# Swapping residues on a helical minibinder against an Hsp20/alpha-crystallin protein

Target, an Hsp20/alpha crystallin family protein from Alkalihalobacterium: MNKQGTTTNWNRSVQDLLGEDFSIEFPGLMKNQTEVPVNMYESGKELICVFSLPGLHVEDVDIYVEQNIIELRGTLQVTDHDFRLVQEGILQGPIKRTIELPYPVKDDDVQYSYNSGLLTVYLQRMPRFKQKKHQHK

Starting binder, a 93-residue minibinder: SLLRLLARFLARQVRRGRRYVRKALPFFSRRVRRILRRLLRGEEASAAELREVVREVRRNRSRISRRARRGIYYAVAYALALLELRRERRRRQ

All structures and binding effects described here were computed; nothing was measured in a lab.

The site combined a greasy patch with a good deal of acid. On the target, Trp10, Val14, Leu17, Leu18, Phe26 and Leu29 offered nonpolar surface, Pro94 sat on a nearby strand, and Asp21, Glu25, Asp60, Asp80 and Asp82 supplied negative charge. The binder covered this with helices 1, 3 and 4, using nonpolar side chains and many arginines. Each variant below was built on the working design, meaning the best one so far, and compared with it.

## 1. p.Phe9Tyr with p.Arg16Ile

Both swaps were on the starting design's helix 1. Phe9 packed against the target's Leu29, Thr75, Gly93 and Pro94, while Arg16 hydrogen-bonded to Gln77 and formed a salt bridge with Asp80. Predicted affinity was about unchanged, so the working design stayed as it was. Tyr9 kept only the Gly93 contact and Ile16 had no steady partner. Those losses would suggest a weaker result, so the contacts do not explain the tie.

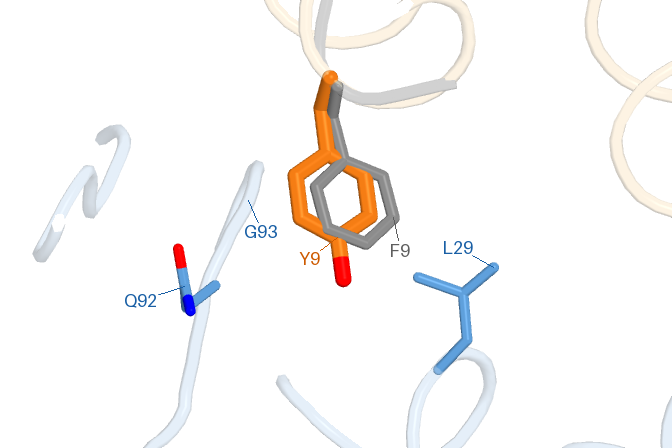
Close-up of p.Phe9Tyr, old binder laid onto the new pose: old side chain gray, new one orange, target Leu29, Gln92 and Gly93 blue. Only one of the repeated predictions is pictured each time, with dashes for its possible hydrogen bonds; the text goes by what most predictions agree on, which may be fewer bonds.

## 2. p.Phe9Tyr with p.Ala77Leu

The position 9 swap returned, now paired with one on helix 4. Phe9 made the contacts described above; Ala77 met the target only through a backbone hydrogen bond to Trp10. This variant is predicted to bind better, and both swaps were carried forward. Tyr9 held all four of Phe9's contacts and added a hydrogen bond to Gln92. Leu77 kept the backbone bond and packed on Trp10, Val14, Phe22 and Phe26, where a larger nonpolar side chain probably suits the greasy surface. How much each swap contributed is unresolved.

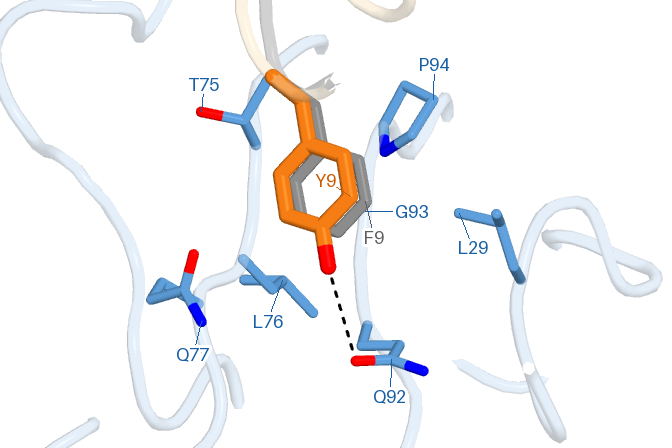
Close-up of p.Phe9Tyr with target Leu29, Thr75, Leu76, Gln77, Gln92, Gly93 and Pro94.

## 3. p.Leu2Met with p.Leu6Ile

Leu2 packed on the target's Thr7 and Met30, and Leu6 on Trp10, Met30 and Pro94. By the score this variant was superior, and both swaps joined the working design. Met2 now touched Thr7, Arg73, Pro94, Ile95 and Lys96, while Ile6 kept Trp10 and Pro94 but lost Met30. Methionine's long, flexible, nonpolar side chain may account for the wider contact at position 2, though the two swaps were not separated.

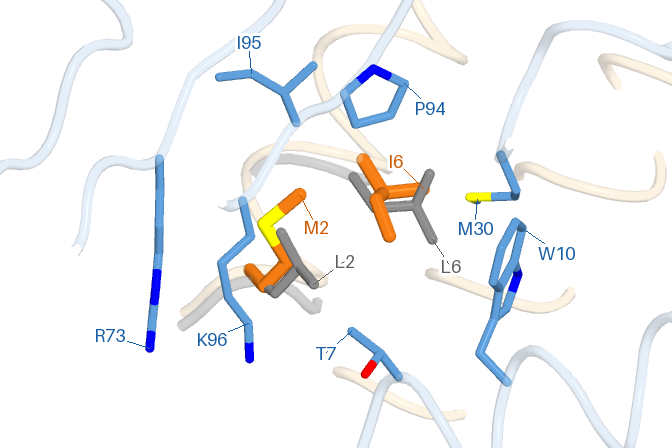
Close-up of p.Leu2Met and p.Leu6Ile with target Thr7, Trp10, Met30, Arg73, Pro94, Ile95 and Lys96.

## 4. p.Tyr9His with p.Arg67Tyr

Tyr9 had its four packing contacts and the hydrogen bond to the target's Gln92; Arg67, on helix 4, packed on Asp82. The pair is expected to hurt binding badly, and the working design was kept. The model could not place this variant reliably, so there are no contacts from which to argue a cause or to divide the blame.

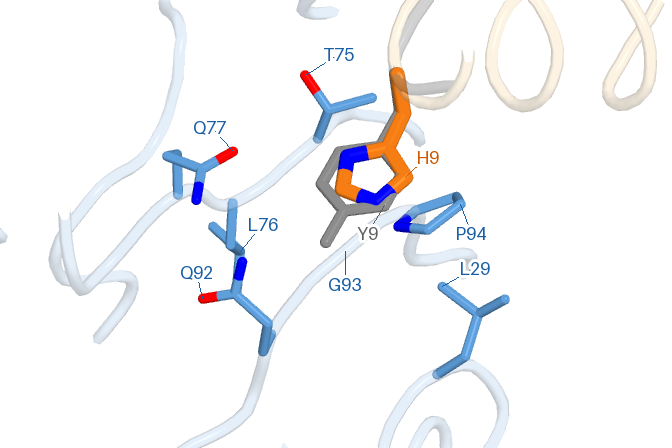
Close-up of p.Tyr9His, variant laid onto the earlier design's pose, with target Leu29, Thr75, Leu76, Gln77, Gln92, Gly93 and Pro94.

## 5. p.Met2Gln with p.Leu80Trp

Met2 was spread over the target's Thr7, Arg73, Pro94, Ile95 and Lys96, and Leu80 on helix 4 packed on Ser13 and Val14. Predicted affinity decreased by a large margin, so neither swap was kept. Gln2 only grazed Arg73 and Lys96. Trp80 gained Trp10, Leu17 and a hydrogen bond to Ser13, but neighboring Leu77 lost its backbone bond to Trp10 and its contact with Phe26. One likely factor is that polar glutamine replaced nonpolar packing at position 2.

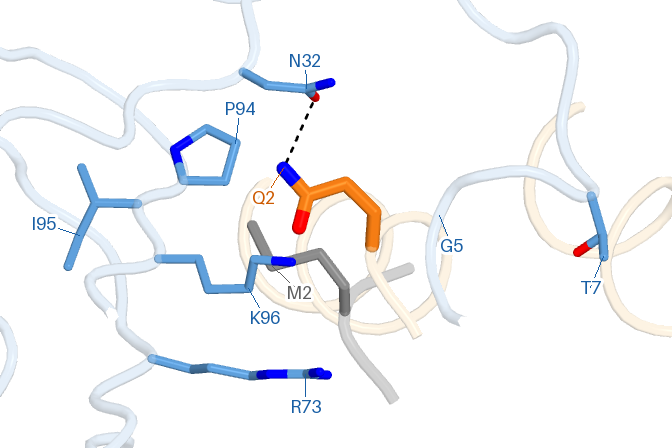
Close-up of p.Met2Gln with target Gly5, Thr7, Asn32, Arg73, Pro94, Ile95 and Lys96.

## 6. p.Met2Leu with p.Tyr9Phe

These swaps restored the starting residues at two positions. Met2 had its five contacts, and Tyr9 its packing plus the hydrogen bond to the target's Gln92. The variant is predicted to bind more weakly, and the working design stood. Leu2 kept only Thr7. Phe9 held all the packing but, having no hydroxyl, could not keep the hydrogen bond. Either loss could have contributed.

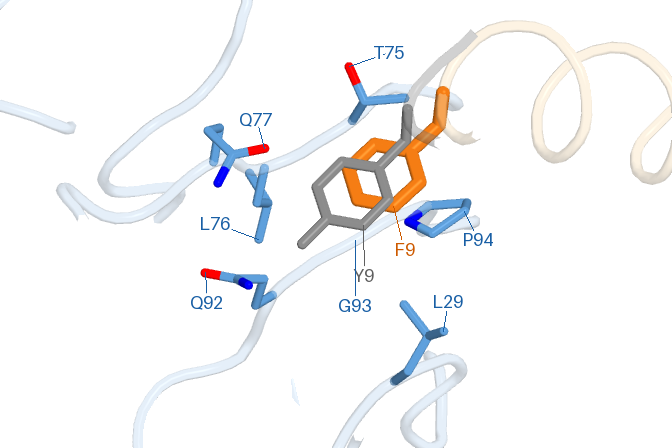
Close-up of p.Tyr9Phe with target Leu29, Thr75, Leu76, Gln77, Gln92, Gly93 and Pro94.

## 7. p.Tyr9Arg with p.Ala81Leu

Tyr9 played the same role as before, and Ala81 on helix 4 packed on the target's Trp10. Far worse predicted binding followed, and both swaps were dropped. Arg9 made only slight contact with Gln33, the binder shifted on the target, and Met2 lost Pro94, Ile95 and Lys96. Leu81 still packed on Trp10. A charged arginine was probably a poor replacement for an aromatic ring beside Leu29 and Pro94.

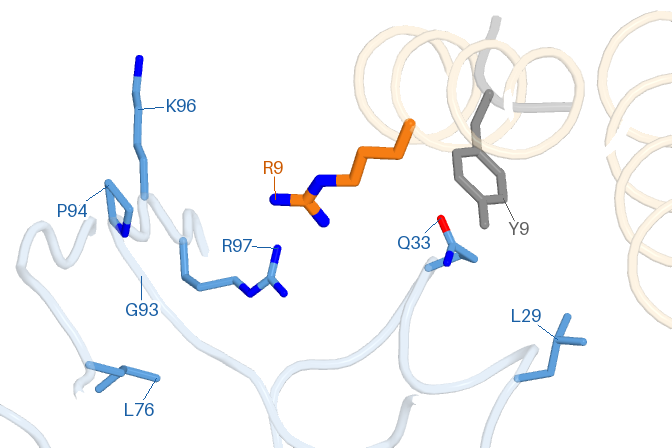
Close-up of p.Tyr9Arg with target Leu29, Gln33, Leu76, Gly93, Pro94, Lys96 and Arg97.

## 8. p.Met2Gln with p.Ile6Leu

Met2 again started with its five contacts, and Ile6 packed on the target's Trp10 and Pro94. The score put this variant below the working design, which did not change. Gln2 packed only on Lys96, though its backbone bonded to that of Gly5. Leu6 touched the same two residues as Ile6. The lost nonpolar packing at position 2 is the plainer suspect, but the pair cannot settle it.

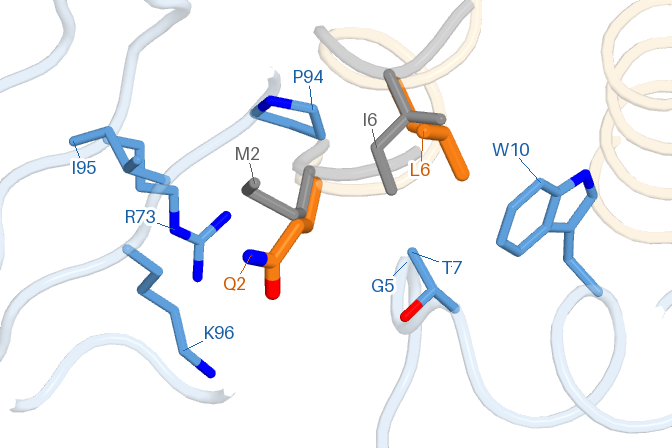
Close-up of p.Met2Gln and p.Ile6Leu with target Gly5, Thr7, Trp10, Arg73, Pro94, Ile95 and Lys96.

## 9. p.Gln13Tyr with p.Arg69His

Gln13, on helix 1, hydrogen-bonded to the target's Gln77, and Arg69, on helix 4, formed a salt bridge with Glu25. Together the swaps are expected to hurt, and they were not adopted. Tyr13 made just passing contact with Gln77 and Gln92; His69 packed on Glu25 without the salt bridge. Losing two polar interactions may outweigh the salt bridge that the binder's Arg61 gained with Asp21.

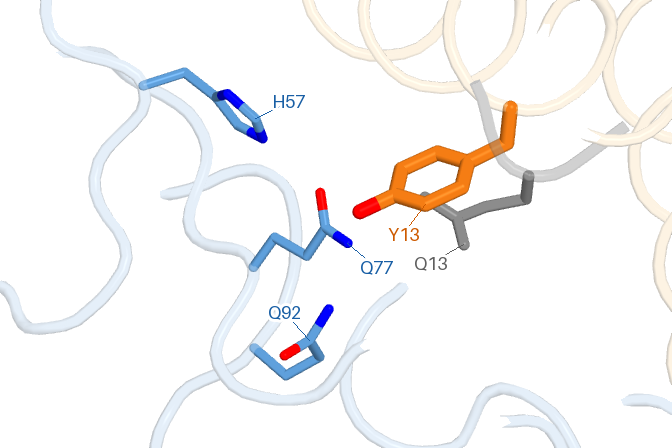
Close-up of p.Gln13Tyr with target His57, Gln77 and Gln92.

## 10. p.Ile6Thr with p.Val76Asp

Ile6 packed on the target's Trp10 and Pro94, and Val76 on helix 4 packed on Leu17. This variant was greatly inferior by the score, leaving the working design in place. No reliable pose came out of the model, so its contacts are unknown. Both swaps put a more polar side chain against nonpolar surface, which is a plausible reason but not a demonstrated one.

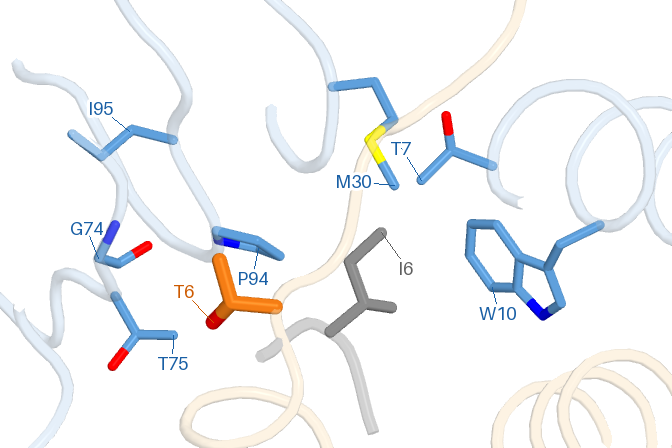
Close-up of p.Ile6Thr, variant laid onto the earlier design's pose, with target Thr7, Trp10, Met30, Gly74, Thr75, Pro94 and Ile95.

## 11. p.Arg58Phe with p.Leu80Asn

Arg58, on helix 3, formed a salt bridge with the target's Asp21 and a hydrogen bond to the backbone of Leu18. Leu80 packed on Ser13 and Val14. The variant is predicted to bind worse, and neither swap survived. Phe58 had no steady contact, while Asn80 packed on Trp10 and Leu17 and hydrogen-bonded to Ser13. An uncharged phenylalanine cannot answer Asp21's charge, which probably mattered.

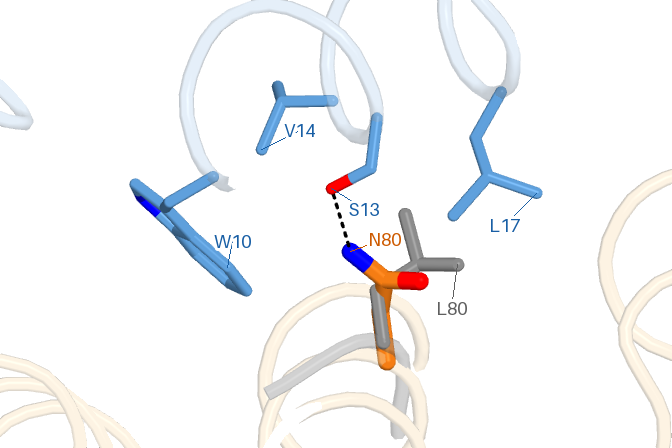
Close-up of p.Leu80Asn with target Trp10, Ser13, Val14 and Leu17.

## 12. p.Glu44Pro with p.Arg69Trp

Glu44 sat in a loop with no steady contact to the target; Arg69 had its salt bridge with Glu25. Predicted affinity increased, and both swaps entered the working design. Pro44 also touched nothing steadily. Trp69 packed on Glu25 but gave up the salt bridge, while the binder's Arg61 gained one with Asp21 and its Arg66 packed on Arg84. These contacts do not clearly explain the gain, nor do they show which swap produced it.

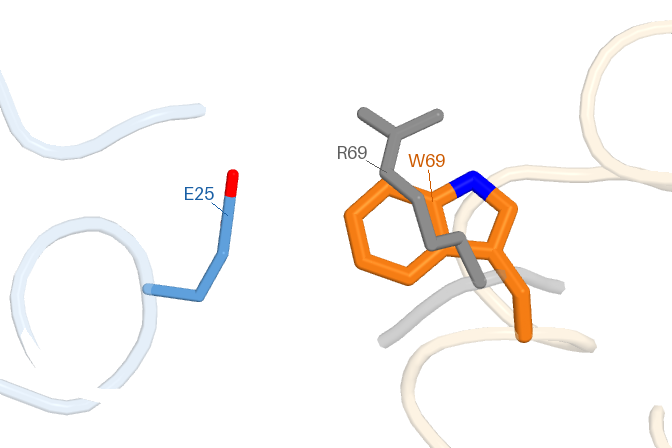
Close-up of p.Arg69Trp with target Glu25.

## 13. p.Arg16Ile with p.Arg67Glu

Arg16 packed on the target's Gln77 and formed a salt bridge with Asp80; Arg67 packed on Asp82. Weaker binding is predicted, and the working design was retained. Ile16 packed on Asp82 and Glu67 on Arg84, while the binder's Arg12 lost its salt bridge with Asp60. Removing two positive charges near acidic residues is a likely cause.

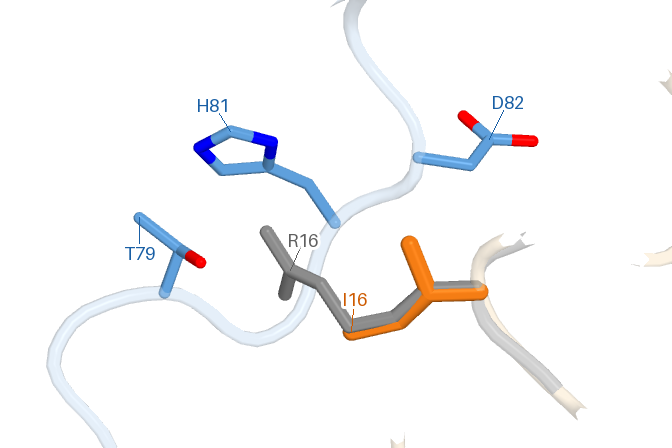
Close-up of p.Arg16Ile, old binder laid onto the new pose, with target Thr79, His81 and Asp82.

## 14. p.Gln13Met with p.Arg16Ile

Gln13 hydrogen-bonded to the target's Gln77, next to Arg16 with its salt bridge to Asp80. The swaps made the variant inferior by the score, and they were set aside. Met13 had no steady contact, and Ile16 skimmed Gln77 and Asp80. Neither nonpolar side chain could replace the polar interactions, which probably explains the drop.

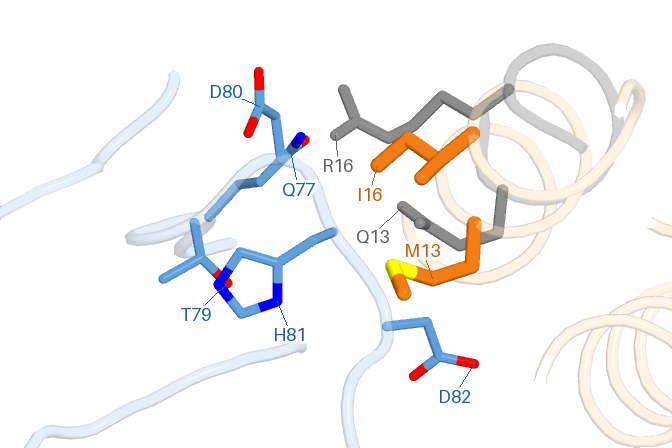
Close-up of p.Arg16Ile and p.Gln13Met with target Gln77, Thr79, Asp80, His81 and Asp82.

## 15. p.Ile6Leu with p.Leu50Met

Ile6 packed on the target's Trp10 and Pro94, and Leu50 on helix 3 made slight contact with Leu17. The result is predicted to bind worse, so the working design held. Both new residues touched what the old ones had. Elsewhere, the binder's Leu77 lost Leu18 and Ala81 lost Trp10, but these small changes give no firm reason.

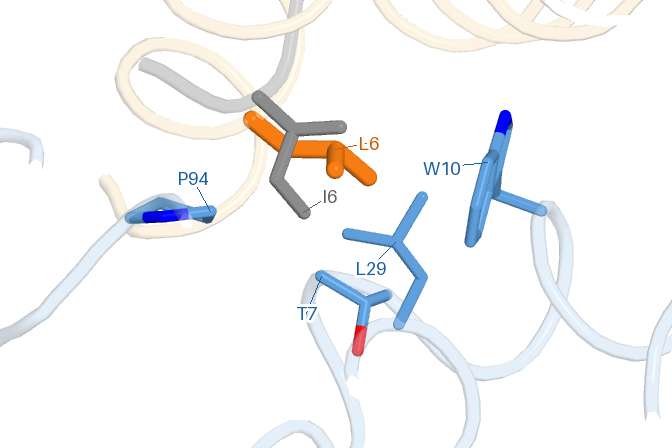
Close-up of p.Ile6Leu with target Thr7, Trp10, Leu29 and Pro94.

## 16. p.Arg16Phe with p.Arg66Gln

Arg16 had its salt bridge with the target's Asp80. Arg66, on helix 4, formed one with Glu25, hydrogen-bonded to the backbone of Asp82 and packed on Arg84. Predicted binding was much weaker, and the working design was unchanged. Phe16 found no steady contact, and Gln66 kept only a hydrogen bond to Glu25. Two neutral residues could not replace the lost charge pairing, a probable cause.

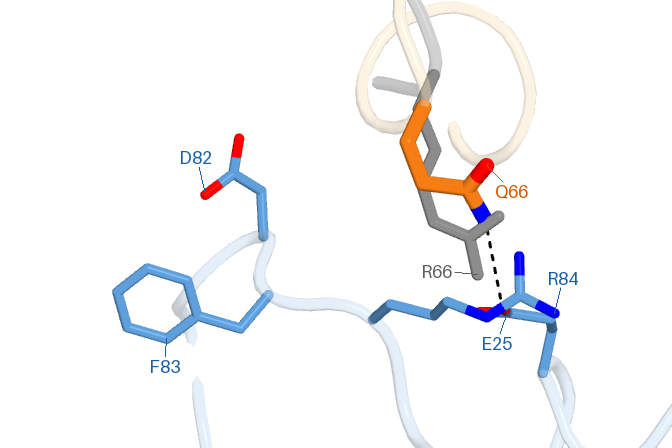
Close-up of p.Arg66Gln with target Glu25, Asp82, Phe83 and Arg84.

## The best design and what this target wants

The best design overall was the one from variant 12, carrying p.Leu2Met, p.Leu6Ile, p.Phe9Tyr, p.Glu44Pro, p.Arg69Trp and p.Ala77Leu. It is predicted to bind far better than the start.

Final binder: SMLRLIARYLARQVRRGRRYVRKALPFFSRRVRRILRRLLRGEPASAAELREVVREVRRNRSRISRRAWRGIYYAVLYALALLELRRERRRRQ

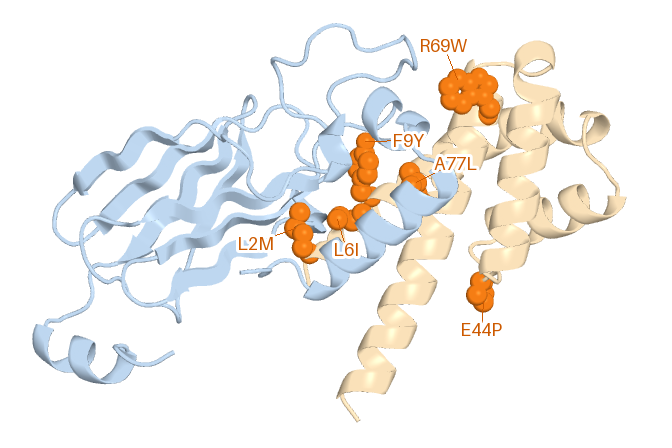
The whole final complex, target pale blue and binder pale orange, with the side chains that differ from the start as orange spheres.

On helix 1, the predictions favor methionine at position 2, facing the target's Pro94, Ile95 and Lys96; variants with glutamine or leucine there all scored worse. Position 6, against Trp10 and Pro94, favors a nonpolar side chain. Isoleucine sits in the best design, but its edge over leucine is uncertain because their contacts matched. Position 9 favors tyrosine, which can pack beside Leu29 and Pro94 and hydrogen-bond to Gln92. Histidine and arginine appeared only in variants that scored far worse.

On helix 4, leucine at 77 fits the greasy patch around Trp10, Val14 and Phe26, and leucine at 80 looks safer than tryptophan or asparagine. Tryptophan at 69 came with a gain that remains unexplained.

Around the nonpolar contacts, the target's acids favor arginine: Arg58 for Asp21, Arg66 for Glu25, Arg67 near Asp82 and Arg16 for Asp80. Every variant that replaced one of these scored worse except the first, where losing Arg16 coincided with no change. Gln13 is also worth keeping for its bond to Gln77.

What to avoid, then, is polar or charged side chains against the greasy patch, and neutral or acidic ones facing the target's acids. Since every variant carried two swaps, these are leanings for each position, and testing the swaps singly would be the natural next step.